Q: The target is the N-acetyltransferase domain of the rice histone acetyltransferase GCN5.

Target sequence: NDGVDEHMIWLVGLKNIFARQLPNMPKEYIVRLVMDRTHKSMMVIRNNIVVGGITYRPYTSQKFGEIAFCAITADEQVKGYGTRLMNHLKQHARDADGLTHFLTYADNNAVGYFVKQGFTKEITLDKERWQGYIKDYDGGILMECRID

Starting minibinder sequence: EEVRIVLVQLKSDKYKKHGSKEELKIIFKELGLDLSKIDEDGSIDNVIAAKVIEEGLKNASPKVKKLIKDALNQ

Predicted complex (target, then binder):
Amino acid sequence: NDGVDEHMIWLVGLKNIFARQLPNMPKEYIVRLVMDRTHKSMMVIRNNIVVGGITYRPYTSQKFGEIAFCAITADEQVKGYGTRLMNHLKQHARDADGLTHFLTYADNNAVGYFVKQGFTKEITLDKERWQGYIKDYDGGILMECRID
Amino acid sequence: EEVRIVLVQLKSDKYKKHGSKEELKIIFKELGLDLSKIDEDGSIDNVIAAKVIEEGLKNASPKVKKLIKDALNQ
Repeated sequence: NDGVDEHMIWLVGLKNIFARQLPNMPKEYIVRLVMDRTHKSMMVIRNNIVVGGITYRPYTSQKFGEIAFCAITADEQVKGYGTRLMNHLKQHARDADGLTHFLTYADNNAVGYFVKQGFTKEITLDKERWQGYIKDYDGGILMECRID
Repeated sequence: EEVRIVLVQLKSDKYKKHGSKEELKIIFKELGLDLSKIDEDGSIDNVIAAKVIEEGLKNASPKVKKLIKDALNQ
């Protein structure tokens, strides 16, 4: 067994977490993004069970990434795993993908988490570099984080 | 208690290569899935593949779990 089954089981678990957190998001859309080759998912695995994660798409030619979905439970956030997850994501994005920025559309429930992780509502990346790569999300707040 | 942070990115269309078309029909029938979603070459798309895995995790007999595992390892 080469471990591919385990990765798929974890991704299905992550999709289920996203679906529960976003009941108005079509589940088929969540699956399409989590399972397509252009997206990466960084996950917190507790005792072989996924308990949270972030799915993002690197736009390496434009040196930014779009966070499509992010889920961490209140229990895991209190234990500091939300910050640990984001720090690992930033390190990977810088080192493997060459990214200088993340962008995300955050709903009201997520804004606080993203602010704690260094995201701001002030967008300094030129609109021409990201417009046309990510879609406007009505009801979300566009936020940006520089990756040092 | 073990906590890990892992990165996963699917690198290929590996999940479009499944067991024989006949094996997929058995899995779909037992799980109550629409057989018309299996392409002529035996492939299925990522949305359907995720449903097969998800239903296998919920309801799988050992037979169905083995078939799903075999299909994923092609």

A: All structures and binding outcomes here are computed, not measured.

Q: The first step is Y15F. The binder's Tyr15 sits in a loop, without lasting target contact. Is the variant predicted to bind more strongly than the starting design?

A: Yes, far more strongly, and it becomes the baseline. Phe15 packs against target Met8, while binder Asp13 and Glu54 gain hydrogen bonds to the target. Losing the hydroxyl probably lets the ring settle against a nonpolar surface.

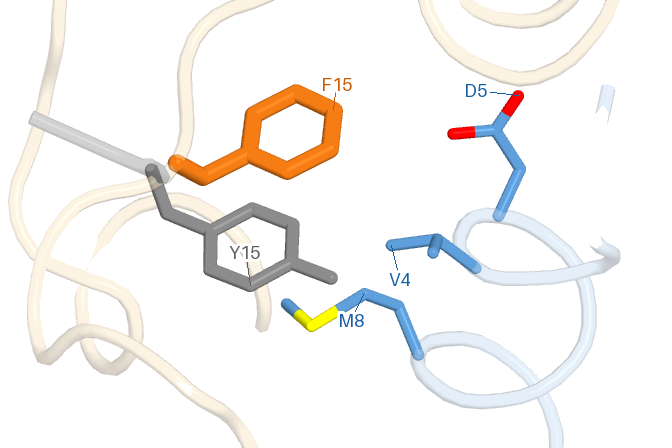
Y15F, with the old side chain gray, the new one orange, and target Val4, Asp5 and Met8 blue. In every panel, a dashed line is a polar contact in that particular model; the text counts only contacts that most of the models share.

Q: In the binder's second helix, Asn46 touches target Met35 and hydrogen-bonds to its backbone, while Ile53 rests on target Met8 and Val12. Does N46I/I53Q hurt or help predicted binding?

A: It hurts greatly, so the baseline stays. Ile46 touches Met8 and Met35 but loses the hydrogen bond, and Gln53 trades Met8 for target Ile9. Either the missing bond or a polar group on a greasy patch could be responsible.

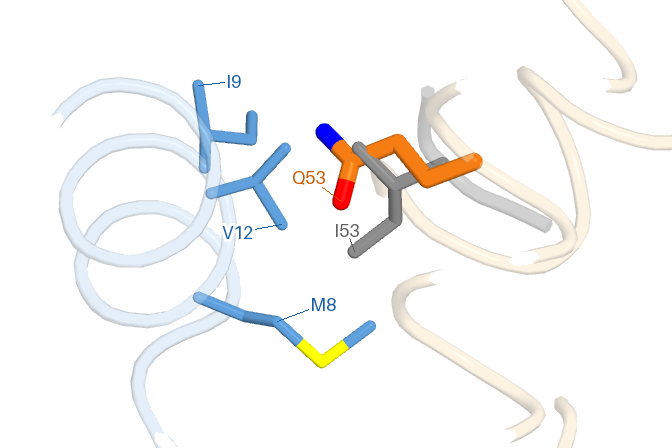
I53Q with target Met8, Ile9 and Val12.

Q: Val3, on the binder's strand, lies against target Arg46 and Tyr81. Does binding get worse or better with V3I?

A: Most likely neither, by the predictions, so Val3 stays. Isoleucine meets the same partners, and its extra carbon seems to add little.

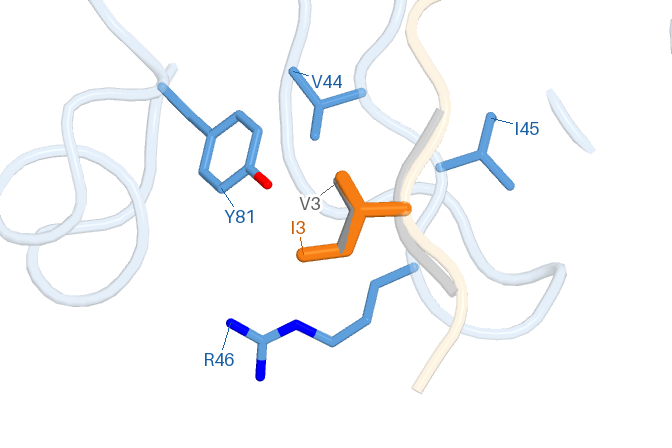
V3I with target Val44, Ile45, Arg46 and Tyr81.

Q: Binder Arg4 touches target Trp10 and hydrogen-bonds to Asn48 and the Ile45 backbone. Loop residue Asp13 forms a salt bridge and hydrogen bond with target Arg37, and helical Ala50 meets target Met35. Does R4K/D13H/A50R give the target a stronger partner?

A: No, a far weaker one is predicted, and it is dropped. Lys4 keeps the backbone pairing but loses Asn48, His13 has no stable contact, and Arg50 only grazes target Val31. The whole binder shifts, and no single replacement can be blamed.

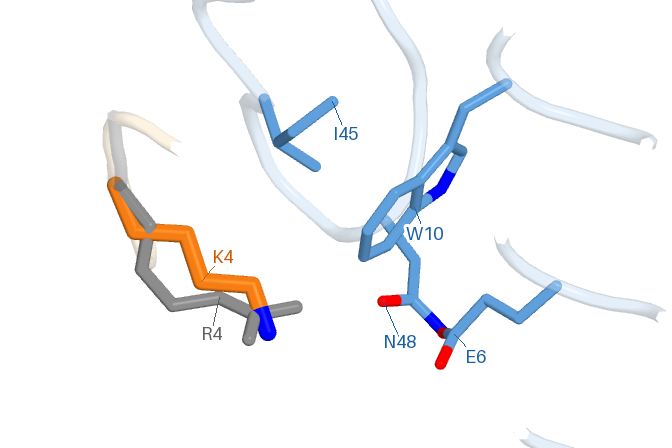
R4K with target Glu6, Trp10, Ile45 and Asn48.

Q: D13N/K63E changes that same Asp13, along with Lys63, which makes no lasting target contact from the binder's third helix. Which direction does predicted binding move?

A: Upward, and both replacements enter the baseline. Asn13 gives up the salt bridge but keeps the bond to target Arg37's backbone and adds one to target Asp36. A neutral amide may suit that acidic neighbor better, although Glu63, still out of contact, could contribute.

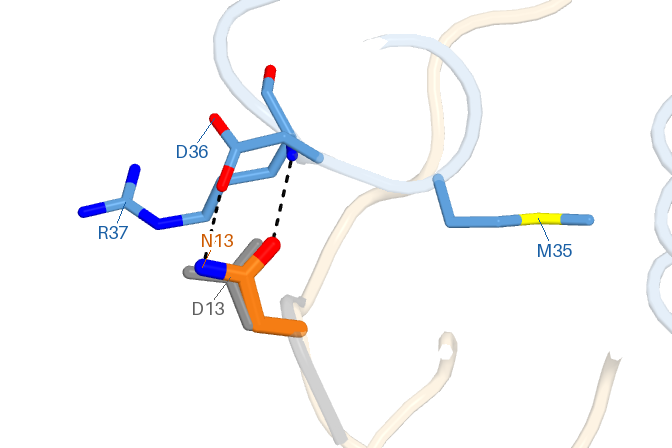
D13N with target Met35, Asp36 and Arg37.

Q: Ile5, on the binder's strand, nestles among target Met42, Arg84, Leu85 and His88. Would I5K be preferred over the baseline?

A: No, the baseline is expected to bind far better. The variant cannot be placed reliably on the target, plausibly because this largely nonpolar pocket resists a buried charge.

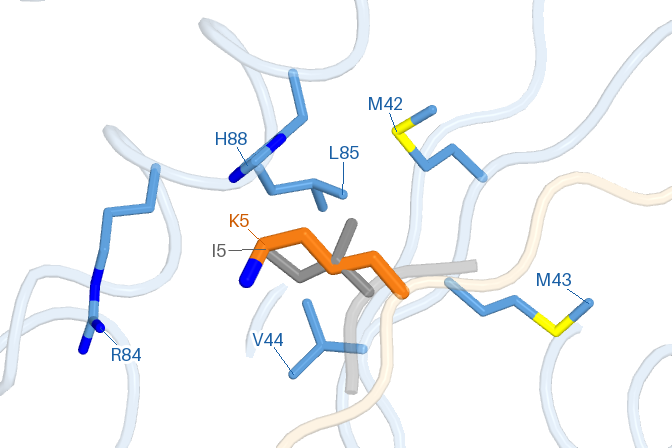
I5K with target Met42, Arg84, Leu85 and His88.

Q: Binder Val8 pairs with target Ser41's backbone and touches His7, Leu11 and Met43; binder Ala50 rests on Met35. Is V8I/A50L a stronger binder than the baseline?

A: No, it is modelled as much weaker and is set aside. Ile8 adds target Trp10, and Leu50 adds target Val12, Lys15 and Val31, but binder Val6 and Asn46 lose some packing. Extra bulk at either site may disturb the surrounding fit.

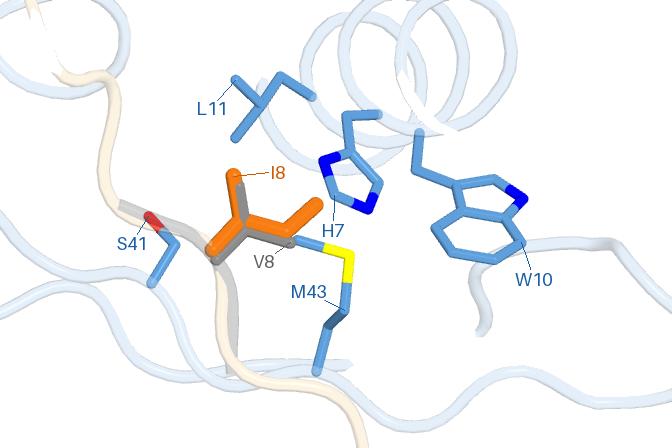
V8I with target His7, Trp10, Leu11, Ser41 and Met43.

Q: The binder's strand residue Leu7 lies against target Lys40, Met42 and His92. Does L7I hurt or help?

A: Neither, in the predictions, so the baseline holds. Ile7 keeps those partners, suggesting that either branching pattern fits.

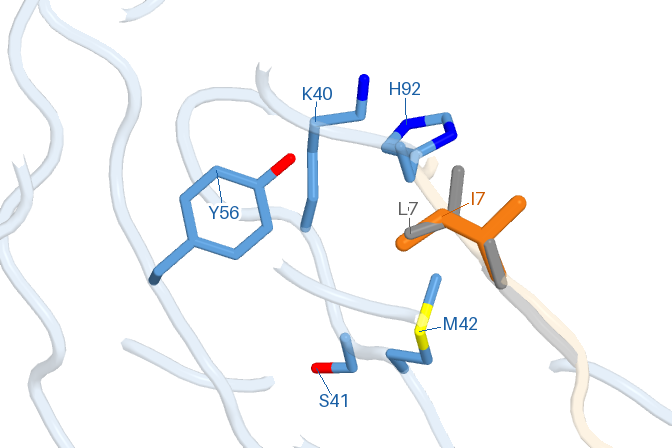
L7I with target Lys40, Met42 and His92.

Q: Next door, binder Val6 touches target Trp10, Met43 and Ile45 and pairs with Met43's backbone. Is predicted binding worse or better with V6I?

A: Most likely neither, and Val6 stays. Ile6 preserves these contacts, so the added carbon appears tolerated but unrewarded.

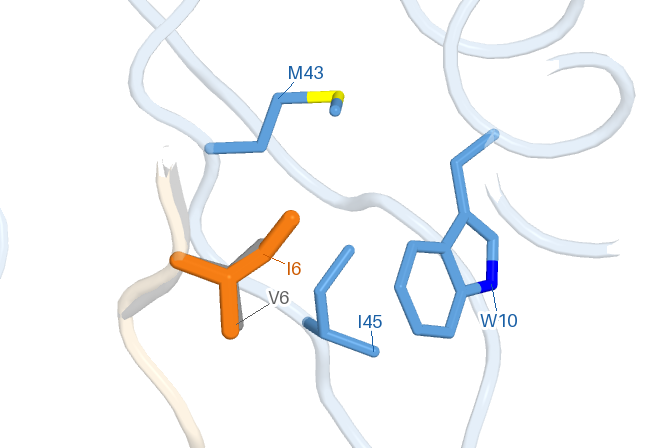
V6I with target Trp10, Met43 and Ile45.

Q: Binder Glu1 and Arg4 make backbone hydrogen bonds with target Asn47 and Ile45, respectively, and Leu7 still meets target Lys40, Met42 and His92. Does E1N/R4L/L7F make a stronger partner?

A: No, its computed binding is equivalent, and it is not kept. Asn1 only brushes Asn47, Leu4 retains the backbone pairing, and Phe7 exchanges Lys40 for target Leu89. Binder Glu2 also loses its bonds to Asn47, so gains and losses may cancel.

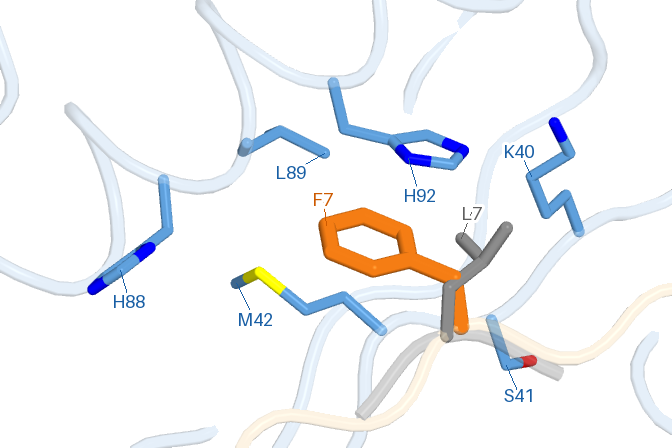
L7F with target Lys40, Met42, Leu89 and His92.

Q: Ser36 lies in a binder loop with no persistent target contact. Which way does S36D move binding?

A: Nowhere; the prediction stays flat and serine remains. The new aspartate is also away from the target, which probably explains it.

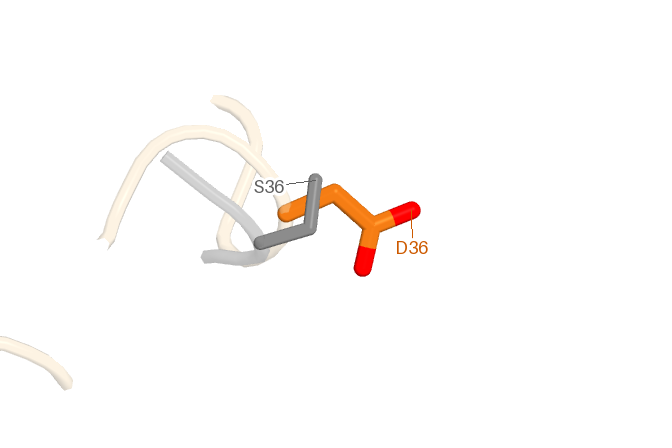
S36D, with no target residue near enough to draw.

Q: L7I/L35P revisits Leu7, beside target Lys40, Met42 and His92, and changes Leu35, a binder loop residue off the interface. Would it be preferred over the baseline?

A: No, neither is predicted to bind better, so nothing carries forward. Ile7 keeps the same neighbors and Pro35 gains none, consistent with an undisturbed interface.

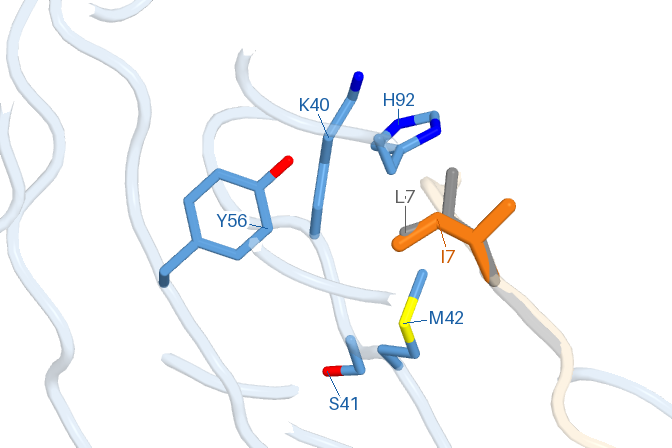
L7I with target Lys40, Ser41, Met42, Tyr56 and His92.

Q: Binder Asn13 hydrogen-bonds to target Asp36 and the backbone of Arg37. Is N13L a stronger binder than the baseline?

A: No, it is predicted to be far weaker, so Asn13 stays. Leu13 still touches Arg37, but its side chain cannot form hydrogen bonds. This lone replacement suggests that the polar contacts matter here.

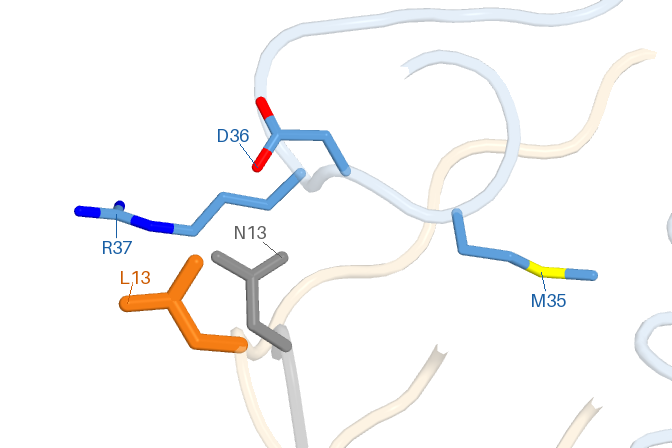
N13L with target Met35, Asp36 and Arg37.

Q: Back in the binder's second helix, Ala50 touches only target Met35. Does A50W hurt or help?

A: It sharply hurts modelled binding and is discarded. Trp50 reaches target Val12, Lys15, Lys27 and Val31 as well as Met35, but these contacts probably reflect crowding. That also fits the losses with arginine and leucine here, though those came with other replacements.

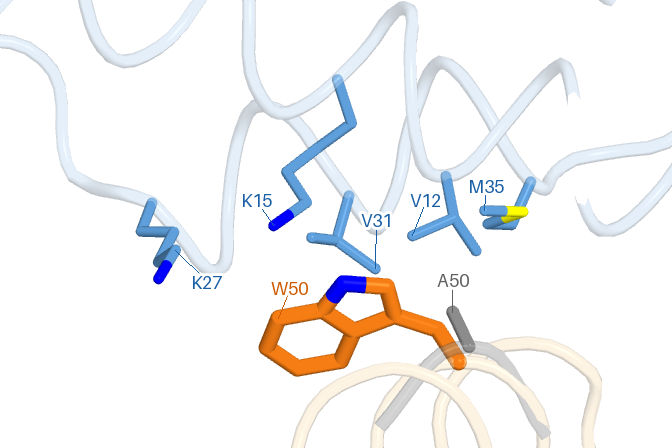
A50W with target Val12, Lys15, Lys27, Val31 and Met35.

Q: L7I/H18L/K37D combines the familiar strand replacement with two in binder loops. His18 grazes target Asn1 and Asp5, while Lys37 has no regular target partner. Does binding get worse or better?

A: Better, the predictions suggest, and all three join the baseline. Ile7 keeps leucine's contacts, and neither Leu18 nor Asp37 holds the target. Elsewhere, binder Phe15 gains target Val4, and binder Lys17 forms a salt bridge with target Asp2. Since L7I alone is neutral, the loop replacements may be involved, but their own contacts do not explain the gain.

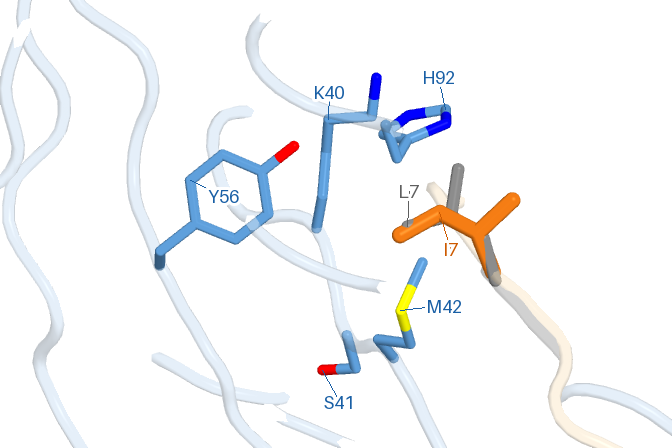
L7I with target Lys40, Met42 and His92.

Q: The binder's loop residue Leu10 touches target Leu11 and Met35. Its helical Glu54 forms a salt bridge with target Lys15 and a hydrogen bond with Asn16. Does L10Y/E54H give the target a stronger partner?

A: No, a weaker one is predicted, and the baseline stands. Tyr10 touches target Met8 and Leu11 and bonds to Met8's backbone, but leaves Met35. His54 rests on target Val12 without either polar link, and binder Lys17 loses its salt bridge. These losses may outweigh the new contacts, with either replacement at fault.

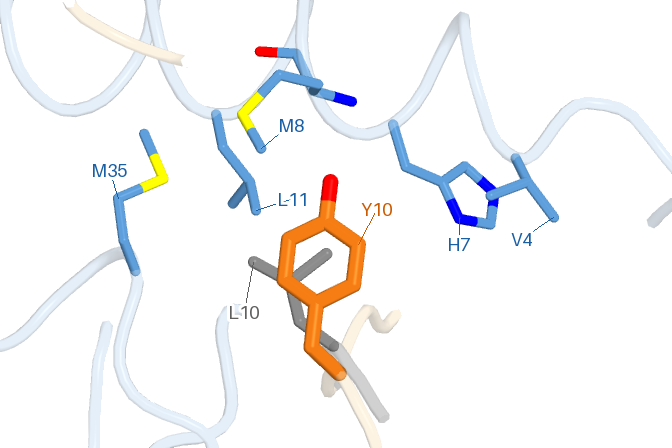
L10Y with target Met8, Leu11 and Met35.

Q: Which design comes out best overall?

A: The one carrying L7I/D13N/Y15F/H18L/K37D/K63E. It is predicted to bind far better than the start, with a confidently modelled interface.

Final sequence: EEVRIVIVQLKSNKFKKLGSKEELKIIFKELGLDLSDIDEDGSIDNVIAAKVIEEGLKNASPEVKKLIKDALNQ

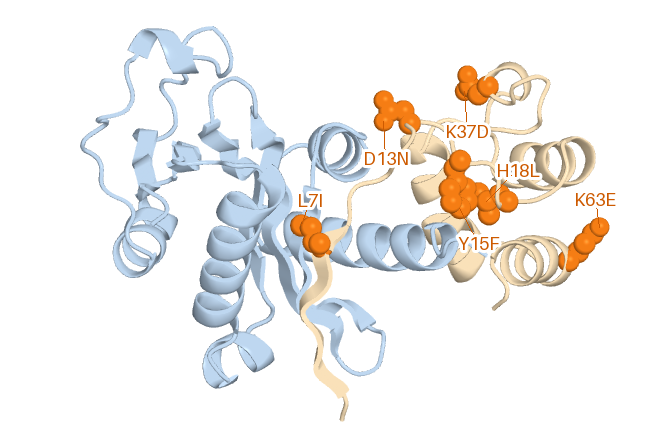
The final complex, with the target pale blue, the binder pale orange and side chains that differ from the start as orange spheres.

Q: What does this target want from a binder?

A: The predictions favor a binder strand that pairs backbone to backbone along target Ser41 to Asn47, with nonpolar side chains at binder positions 3 and 5 through 8. Valine and isoleucine serve equally at 3 and 6, as do leucine and isoleucine at 7. In the following loop, they favor Phe15 against target Met8 and a hydrogen-bonding residue at 13, with asparagine in the best design.

In the binder's second helix, they favor a small Ala50 against target Met35. Keeping nonpolar Leu10 and Ile53, hydrogen-bonding Asn46 and acidic Glu54 on the binder also looks preferable, though that evidence comes from combined replacements. They disfavor lysine at 5, leucine at 13 and bulk at 50, even when that bulk touches more of the target.